# Substitutions in an antibody Fv modelled against a DUF6894 protein

The target was a DUF6894 domain-containing protein from Lichenibacterium, possibly a single domain of the full protein. The site combined a helical face, neighbouring strands and a loop rich in charged and polar residues. All structures and binding effects described here were computed, not measured.

Target sequence: MLFFFDTDDGEHRVADSSGTELPNETEAVEEAVSLLRDLSHAGVAPGAARAFAVRVRGPGGEDLYAATLQLRIERLG

Starting Fv: VH: EVQLLESGGGLVQPGGSLRLTCATSGFILKRYGLSWVRQAPGKGLEWVSSYLGRSGNTYYADSVKGRFTISRDNSKSTLSLHMNSLRAEDSALYFCAKGGPLPGGPSPFFSWGQGTLVTVSS VL: DIQMTQSPSTLSASVGDRVTITCRASQSIGYDLAWYQQKPGKAPKLLIYTADRLDSGVPSRFSGSGSGTEFTLTISSLQPDDFATYYCQHYLGSPLTFGQGTKVEIK

Predicted structure:
């Protein structure tokens, strides 16, 4: 099945026009989570927050899943 | 912060070879699209090659296909362009550029290096 | 292959002028259009992507519009720092192509 992974690393958003062949939706969700985790290595400035997102679309371009991760670094004193 | 630093440019005779290297930092190399874009003296921008996709699919402009090879070394945080059978029309400033997150597909070039000059001349 | 055509090729303007640059694609690219600024001896700098979205740190006097085959970059009040060459570029798919550039010069 062809899945599309739209990404947002908190600074730049990219729509996926190419897609990726994966066996099923479970594998697509696992890929979205893996991608999200790796994007978060960009980090965030102290005292700030940054949101990372992956939207999974199916073969017809239909929205299937949204995965999000919020990273926040708070100054303590 | 994202940093891209090209090296390996120089003067070479027609038919010769060069290897350009782009040293990268500030991002997870394998998760972003990476490209080479060139600019001949006094001319516009020309896309040359991209390293894209989950498995590292490679793409080339027709003008360089079969002569140039793009490669990525994640452990050294480098992108390379191996250029063979160089021609006068390949003379240009070669930029390394970082795209958006993969597998997001083709993207604009969000960050650029300063370029390395290649001159192909007898 | 998608060809990108900019107009004008050269534009003379004064500080404070409103500047408009157009870019036409040979076939529809939806919103997959970027604008870059380049000064002599420097790397290009991304200004706008997705046709109308300003990149971080780009002054608000820059704006983009359009979709499909026709796109516009506007500088609402030209500043001394804005004299440069501007390129449009599609990123719908391979091959990626640039417009030929528009040089904005002091009148």
């Amino acid at each position: 099945m062809l899945f599309f992974f739209d990404t947002d690393d908190g600074e730049h958003r990219v729509a996926d026009s190419s897609g990726t062949e994966l066996p099923n939706e479970t594998e697509a969700v696992e890929e979205a989570v893996s991608l999200l985790r790796d994007l978060s290595h960009a980090g965030v400035a102290p005292g700030a927050a940054r949101a990372f997102a992956v939207r999974v679309r199916g073969p017809g371009g239909e929205d299937l899943y949204a995965a999000t991760l919020q990273l926040r670094i708070e100054r303590l004193g | 912060e994202v940093q891209l630093l090209e090296s390996g440019g120089g003067l070479v005779q027609p038919g010769g070879s060069l290897r350009l290297t782009c040293a990268t930092s500030g991002f997870i190399l394998k998760r972003y699209g990476l490209s080479w874009v060139r600019q001949a003296p006094g001319k516009g921008l020309e896309w040359v090659s991209s390293y894209l996709g989950r498995s590292g699919n490679t793409y080339y402009a027709d003008s360089v296909k079969g002569r140039f090879t793009i490669s990525r070394d994640n452990s050294k945080s480098t992108l390379s362009l191996h250029m063979n059978s160089l021609r006068a029309e390949d003379s240009a400033l070669y930029f390394c550029a970082k795209g958006g997150p993969l597998p997001g597909g083709p993207s604009p070039f969000f960050s650029w290096g300063q370029g390395t000059l290649v001159t192909v001349s007898s | 292959d998608i060809q990108m055509t900019q107009s004008p090729s050269t534009l003379s303007a004064s500080v404070g002028d409103r500047v408009t640059i157009t870019c036409r694609a040979s076939q529809s690219i939806g919103y997959d259009l970027a604008w870059y600024q380049q000064k002599p001896g420097k790397a290009p700098k991304l200004l706008i992507y997705t046709a109308d979205r300003l990149d971080s740190g780009v002054p608000s006097r820059f704006s983009g519009s359009g979709s499909g085959t026709e796109f516009t970059l506007t500088i609402s009040s030209l500043q001394p720092d804005d004299f440069a060459t501007y390129y449009c570029q599609h990123y719908l798919g391979s091959p990626l192509t640039f417009g030929q550039g528009t040089k904005v010069e002091i009148k």

H: and L: mark the binder's heavy and light chains, each numbered sequentially; target residues carry no prefix. Initially, CDR-H1 met the helix around D38, CDR-H3 lay against F5, T7 and V14, and CDR-L2 approached H12 and R13. Each mutant was built on and compared with the template, the best design at that point.

## H:I28T, H:G33A, H:F109L and H:F110L

H:I28 packed against H41 and H:F110 against H12 and V14, while H:G33 and H:F109 made no lasting target contact. With all four replaced, predicted affinity was higher, and this mutant became the template.

H:T28 packed on D38 and hydrogen-bonded to its backbone, and H:K30 gained packing and a salt bridge there. H:L110 kept only H12, and H:L102 took over from H:P101 on V14. A small polar residue plausibly suited the acidic helix, although no substitution could be credited individually.

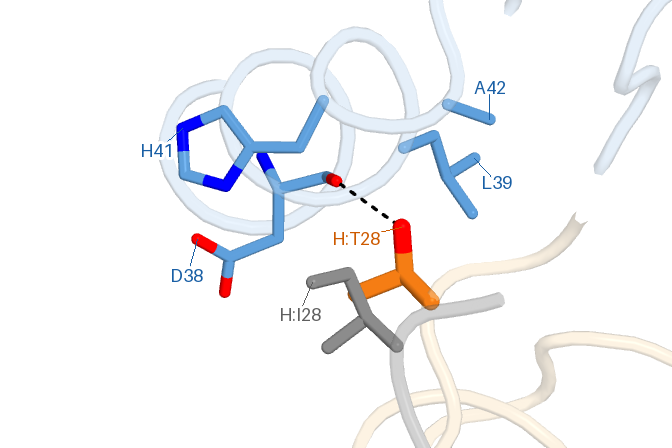
H:I28T is shown near D38, L39, H41 and A42, with the old side chain gray, the new one orange and target residues blue. Each close-up shows one of several predicted models, with close polar atoms joined by dashes; the text goes by what most predictions agree on, which may be fewer bonds.

## H:K30R

H:K30 both packed against D38 and formed a salt bridge with it. Arginine was predicted to impair binding, and the template was retained.

The salt bridge survived but the packing did not, and a new backbone hydrogen bond from H:P101 to T7 did not compensate. Lysine's slimmer tip probably fitted better beside D38.

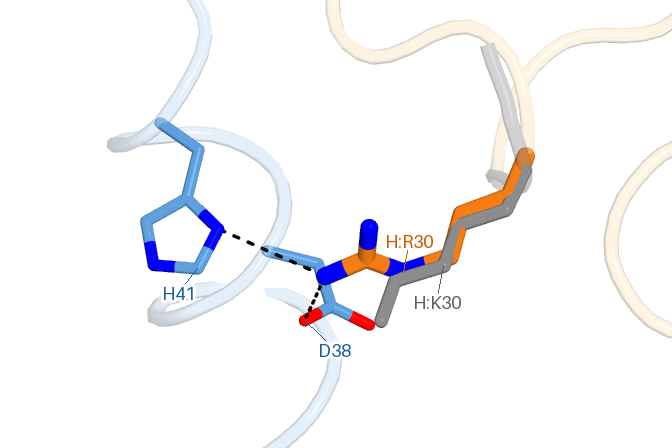
H:K30R is shown with D38 and H41.

## H:G26V, H:G105T, H:P106Y and L:D55Y

H:G26 grazed A42, H:G105 and H:P106 grazed S18, and L:D55 hydrogen-bonded to H12. Predicted affinity was far lower for this combination, which was discarded.

No reliable binding pose emerged. Losing the bond to H12 could have been responsible, as could replacing the glycines and proline that shape the loops.

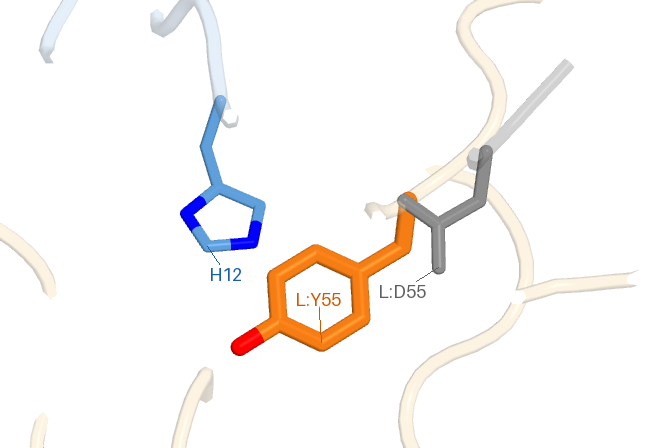
L:D55Y is shown with H12.

## H:P101T

H:P101, in CDR-H3, rested on T7 and L39. Threonine lowered predicted affinity and was not kept.

H:T101 preserved both contacts and added a hydrogen bond to T7, but neighbouring H:L102 lost V14 and D16. The rigid proline probably held the loop in a shape worth more than the extra bond.

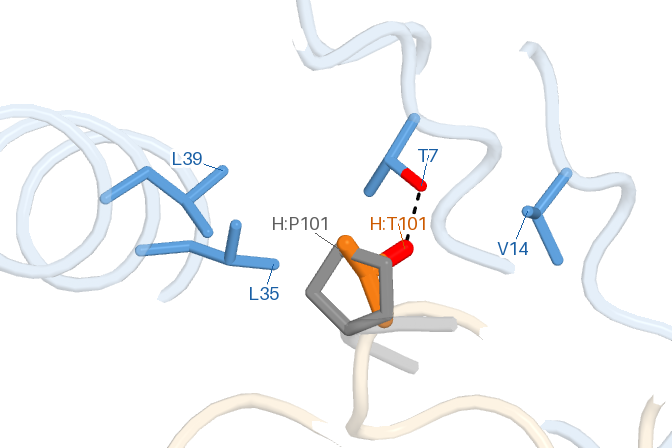
H:P101T is shown with T7, V14, L35 and L39.

## H:S107N and L:D55N

H:S107 lay at the edge of contact with V14, and L:D55 bonded to H12. The two asparagines were predicted to impair binding severely, so the template stood.

The complex could not be modelled with confidence. A neutral amide may be a weaker partner for histidine than a carboxylate, but H:S107N could also have disturbed CDR-H3.

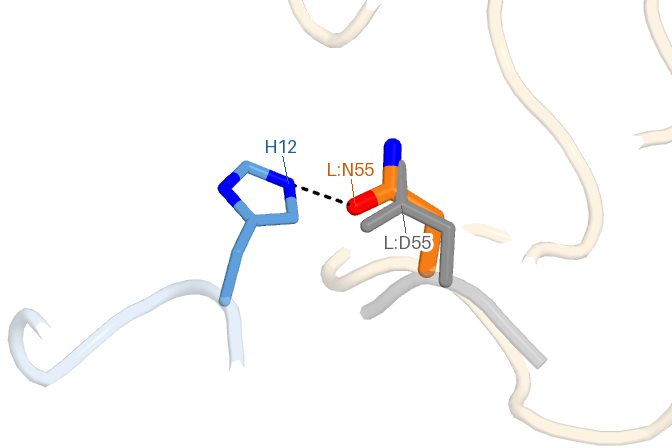
L:D55N is shown with H12.

## H:R54E, H:G105E, H:L110F and L:L92D

H:R54 formed a salt bridge with E31, H:L110 packed on H12, and H:G105 and L:L92 brushed S18. This mutant had much lower predicted affinity and was set aside.

Its pose was uncertain. H:R54E reversed the charge facing E31, and two further acids were added near a loop bearing D16. Repulsion was a plausible cause, although the four effects were not separated.

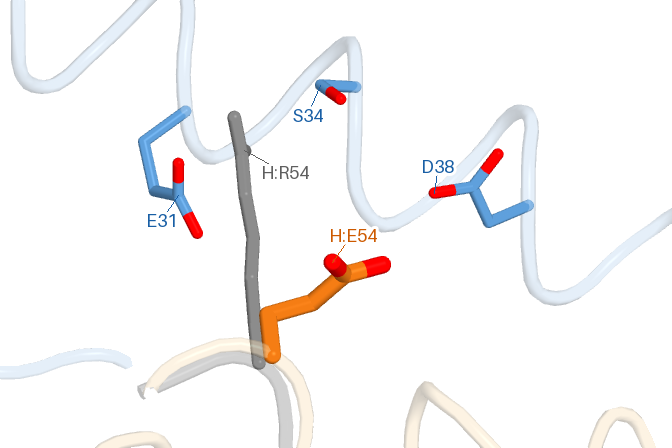
H:R54E, laid onto the template's pose, is shown with E31, S34 and D38.

## H:P103L, H:L110Y, L:D32R and L:R53L

H:P103 packed on F5 and H:L110 on H12. L:D32 hydrogen-bonded to S17, and L:R53 to the backbone of R13, despite the like charges of the two arginines. Together the substitutions were predicted to impair binding greatly, and none was carried forward.

No dependable pose was obtained. Four contacting residues had changed at once, so any benefit from relieving the repulsion with R13 could not be judged.

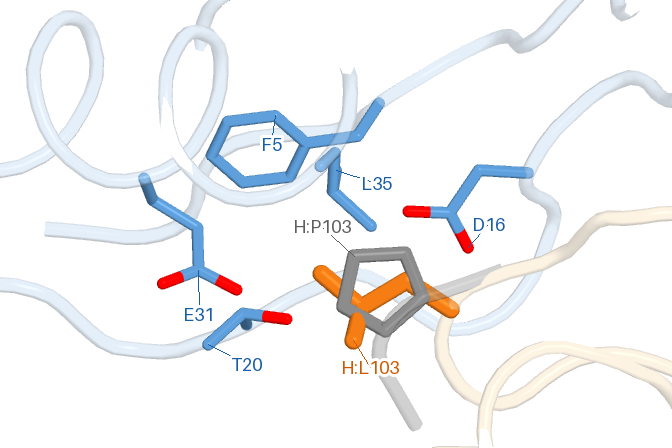
H:P103L is shown with F5, D16, T20, E31 and L35.

## L:S94L and L:L96I

Neither L:S94 nor L:L96, both in CDR-L3, touched the target consistently. The pair was predicted to improve binding and entered the template.

The new residues also stayed clear of the target, and the only added contact was L:R53 packing on R13. The contacts did not readily explain the gain, which may have come indirectly from packing within the Fv.

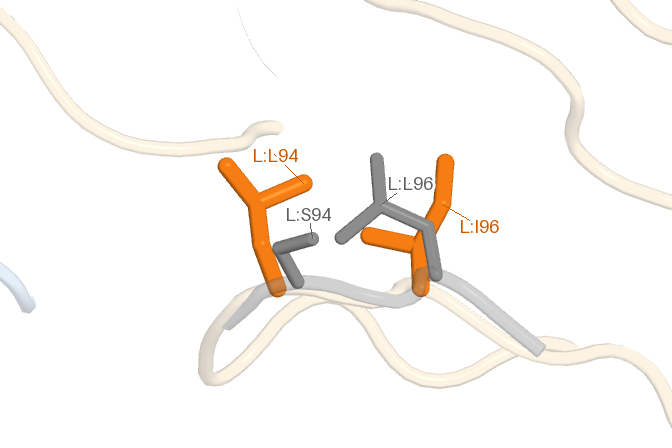
L:S94L and L:L96I are shown with no target residue close enough to be drawn.

## H:K30R and H:L110F

H:K30 packed on and paired with D38, while H:L110 contacted H12. Predicted affinity fell, leaving the template unchanged.

H:R30 again kept only its salt bridge. H:F110 reached both H12 and V14, and H:P101 gained D9, but L:Y49 and L:R53 lost their hydrogen bonds to the R13 backbone, and L:R53 its packing there. The ring may have displaced this loop, although H:K30R had already been unfavorable alone.

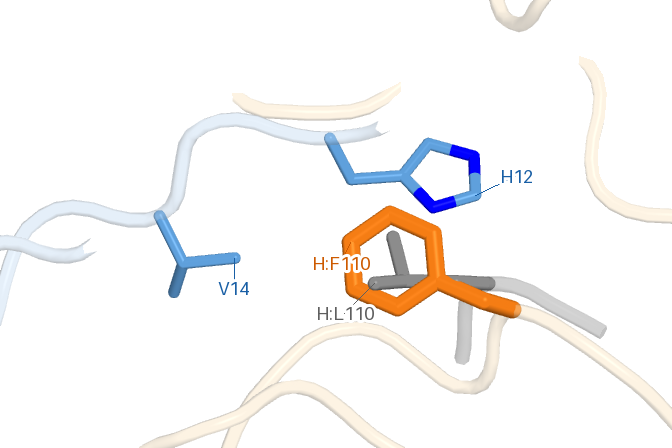
H:L110F is shown with H12 and V14.

## H:L102F

H:L102 lay against V14 and D16. The phenylalanine mutant, with lower predicted affinity, was not adopted.

H:F102 made no persistent target contact, and H:K30 lost its packing on D38, although L:Y49 gained some on R13. The flat, larger ring apparently could not settle where the branched leucine had.

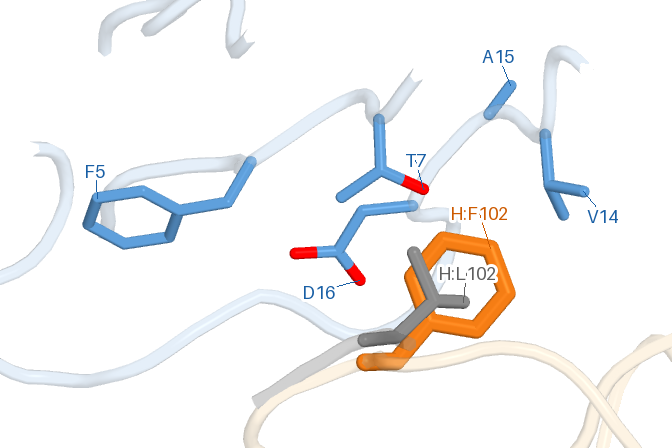
H:L102F is shown with F5, T7, V14, A15 and D16.

## L:Y49R

The framework residue L:Y49 packed on H12 and hydrogen-bonded to the R13 backbone. Arginine was predicted to impair binding sharply, and tyrosine was retained.

L:R49 kept the hydrogen bond but not the packing, and L:R53 lost all contact with R13. Removing the ring and adding a positive charge beside two arginines probably both contributed.

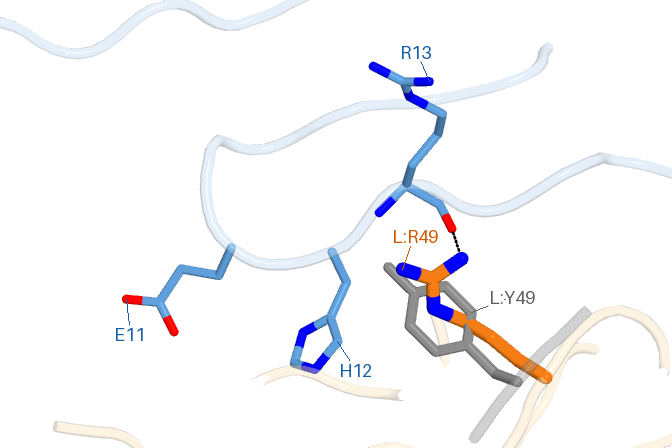
L:Y49R is shown with E11, H12 and R13.

## H:Y32G, H:P103R, H:G105S and L:Y49L

H:Y32 hydrogen-bonded to D9 and packed on L39, H:P103 met F5, H:G105 skimmed S18, and L:Y49 engaged H12 and R13. Predicted affinity dropped steeply, and the mutant was rejected.

No credible pose remained. The loss of two tyrosines that combined packing with hydrogen bonding, together with a charge placed at nonpolar F5, offered several possible explanations.

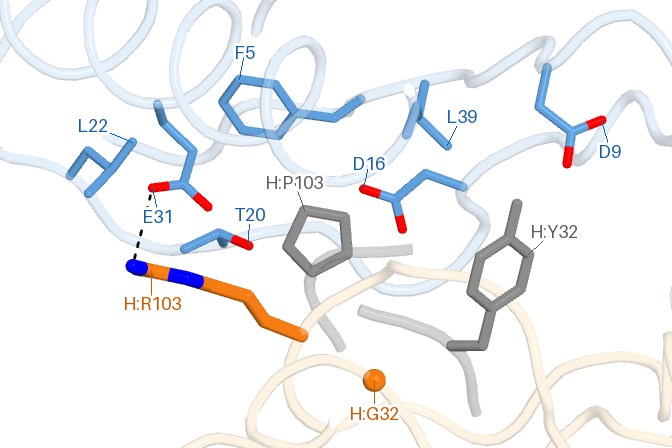
H:P103R and H:Y32G are shown with F5, D9, D16, T20, L22, E31 and L39.

## H:Y32F, H:G105L, L:R53K and L:D55Y

H:Y32 contacted D9 and L39, H:G105 lay just within reach of S18, L:R53 packed on R13 and bonded to its backbone, and L:D55 bonded to H12. Predicted affinity was far below that of the template, which stayed in place.

The binding mode was unresolved. Phenylalanine lacked a hydroxyl for D9, and the carboxylate facing H12 was gone. Every mutant altering L:D55 or H:G105 had lost its pose, but neither position was ever changed alone.

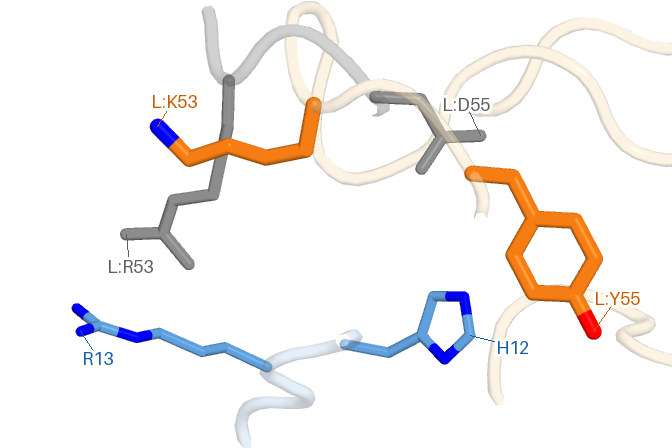
L:R53K and L:D55Y are shown with H12 and R13.

## H:L110Y

H:L110 packed against H12. Tyrosine alone was predicted to impair binding drastically and was not kept.

The model gave no trustworthy pose. Because phenylalanine here had been compatible with a defined interface, the added hydroxyl probably lacked room or a polar partner. This substitution might also have accounted for the outcome of the earlier mutant containing it.

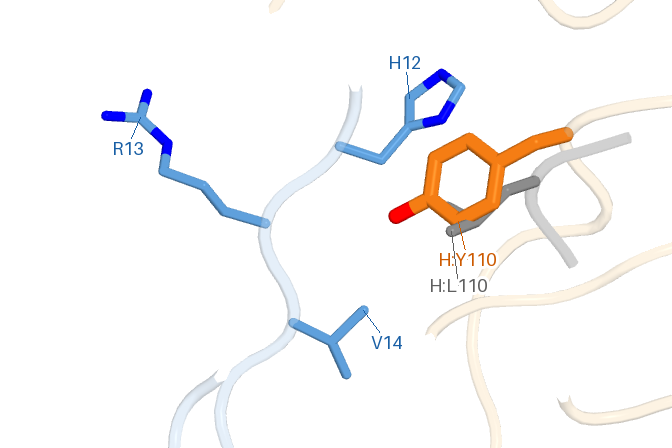
H:L110Y is shown with H12, R13 and V14.

## H:G100A

H:G100 made only glancing contact with V14. Alanine gave higher predicted affinity and was incorporated.

H:A100 packed on V14, and L:Y49 gained contact with the same residue. The methyl group likely filled a small nonpolar gap and may also have stiffened CDR-H3.

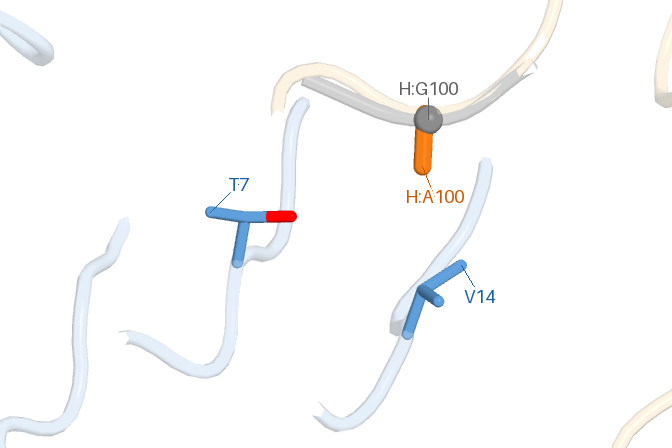
H:G100A is shown with T7 and V14.

## Final design and requirements of the site

The best design carried H:I28T, H:G33A, H:G100A, H:F109L, H:F110L, L:S94L and L:L96I. Its interface was modelled with confidence, and its predicted affinity was far higher than that of the starting Fv.

Final Fv: VH: EVQLLESGGGLVQPGGSLRLTCATSGFTLKRYALSWVRQAPGKGLEWVSSYLGRSGNTYYADSVKGRFTISRDNSKSTLSLHMNSLRAEDSALYFCAKGAPLPGGPSPLLSWGQGTLVTVSS VL: DIQMTQSPSTLSASVGDRVTITCRASQSIGYDLAWYQQKPGKAPKLLIYTADRLDSGVPSRFSGSGSGTEFTLTISSLQPDDFATYYCQHYLGLPITFGQGTKVEIK

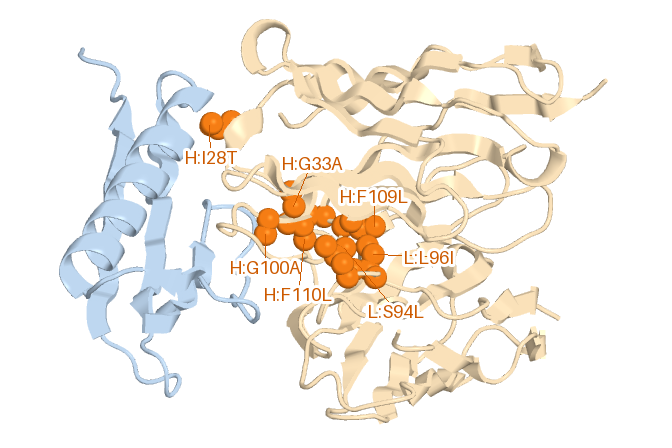
The final complex is shown with the target pale blue, the binder pale orange and side chains that differ from the start as orange spheres.

At the helix, the predictions favored positive and polar side chains: H:K30, H:R31 and H:R54 paired with E31 or D38, H:T28 bonded to the D38 backbone, and H:Y32 linked D9 with L39. Across F5, T7 and V14, they favored compact nonpolar residues, namely H:A100, H:P101, H:L102 and H:P103. The target loop was held by H:L110 and the L:Y49 ring against H12, and by hydrogen bonds from L:D55 to H12, L:Y49 and L:R53 to the R13 backbone, and L:D32 to S17.

Single substitutions argued against arginine at H:30 or L:49, threonine at H:101, phenylalanine at H:102 and tyrosine at H:110. The case for preserving H:Y32, H:R54, H:P103, H:G105 and L:D55 rested only on combined substitutions. Overall, the predictions favored small additions that filled space while preserving the shape of CDR-H3 and the contacts with H12 and R13.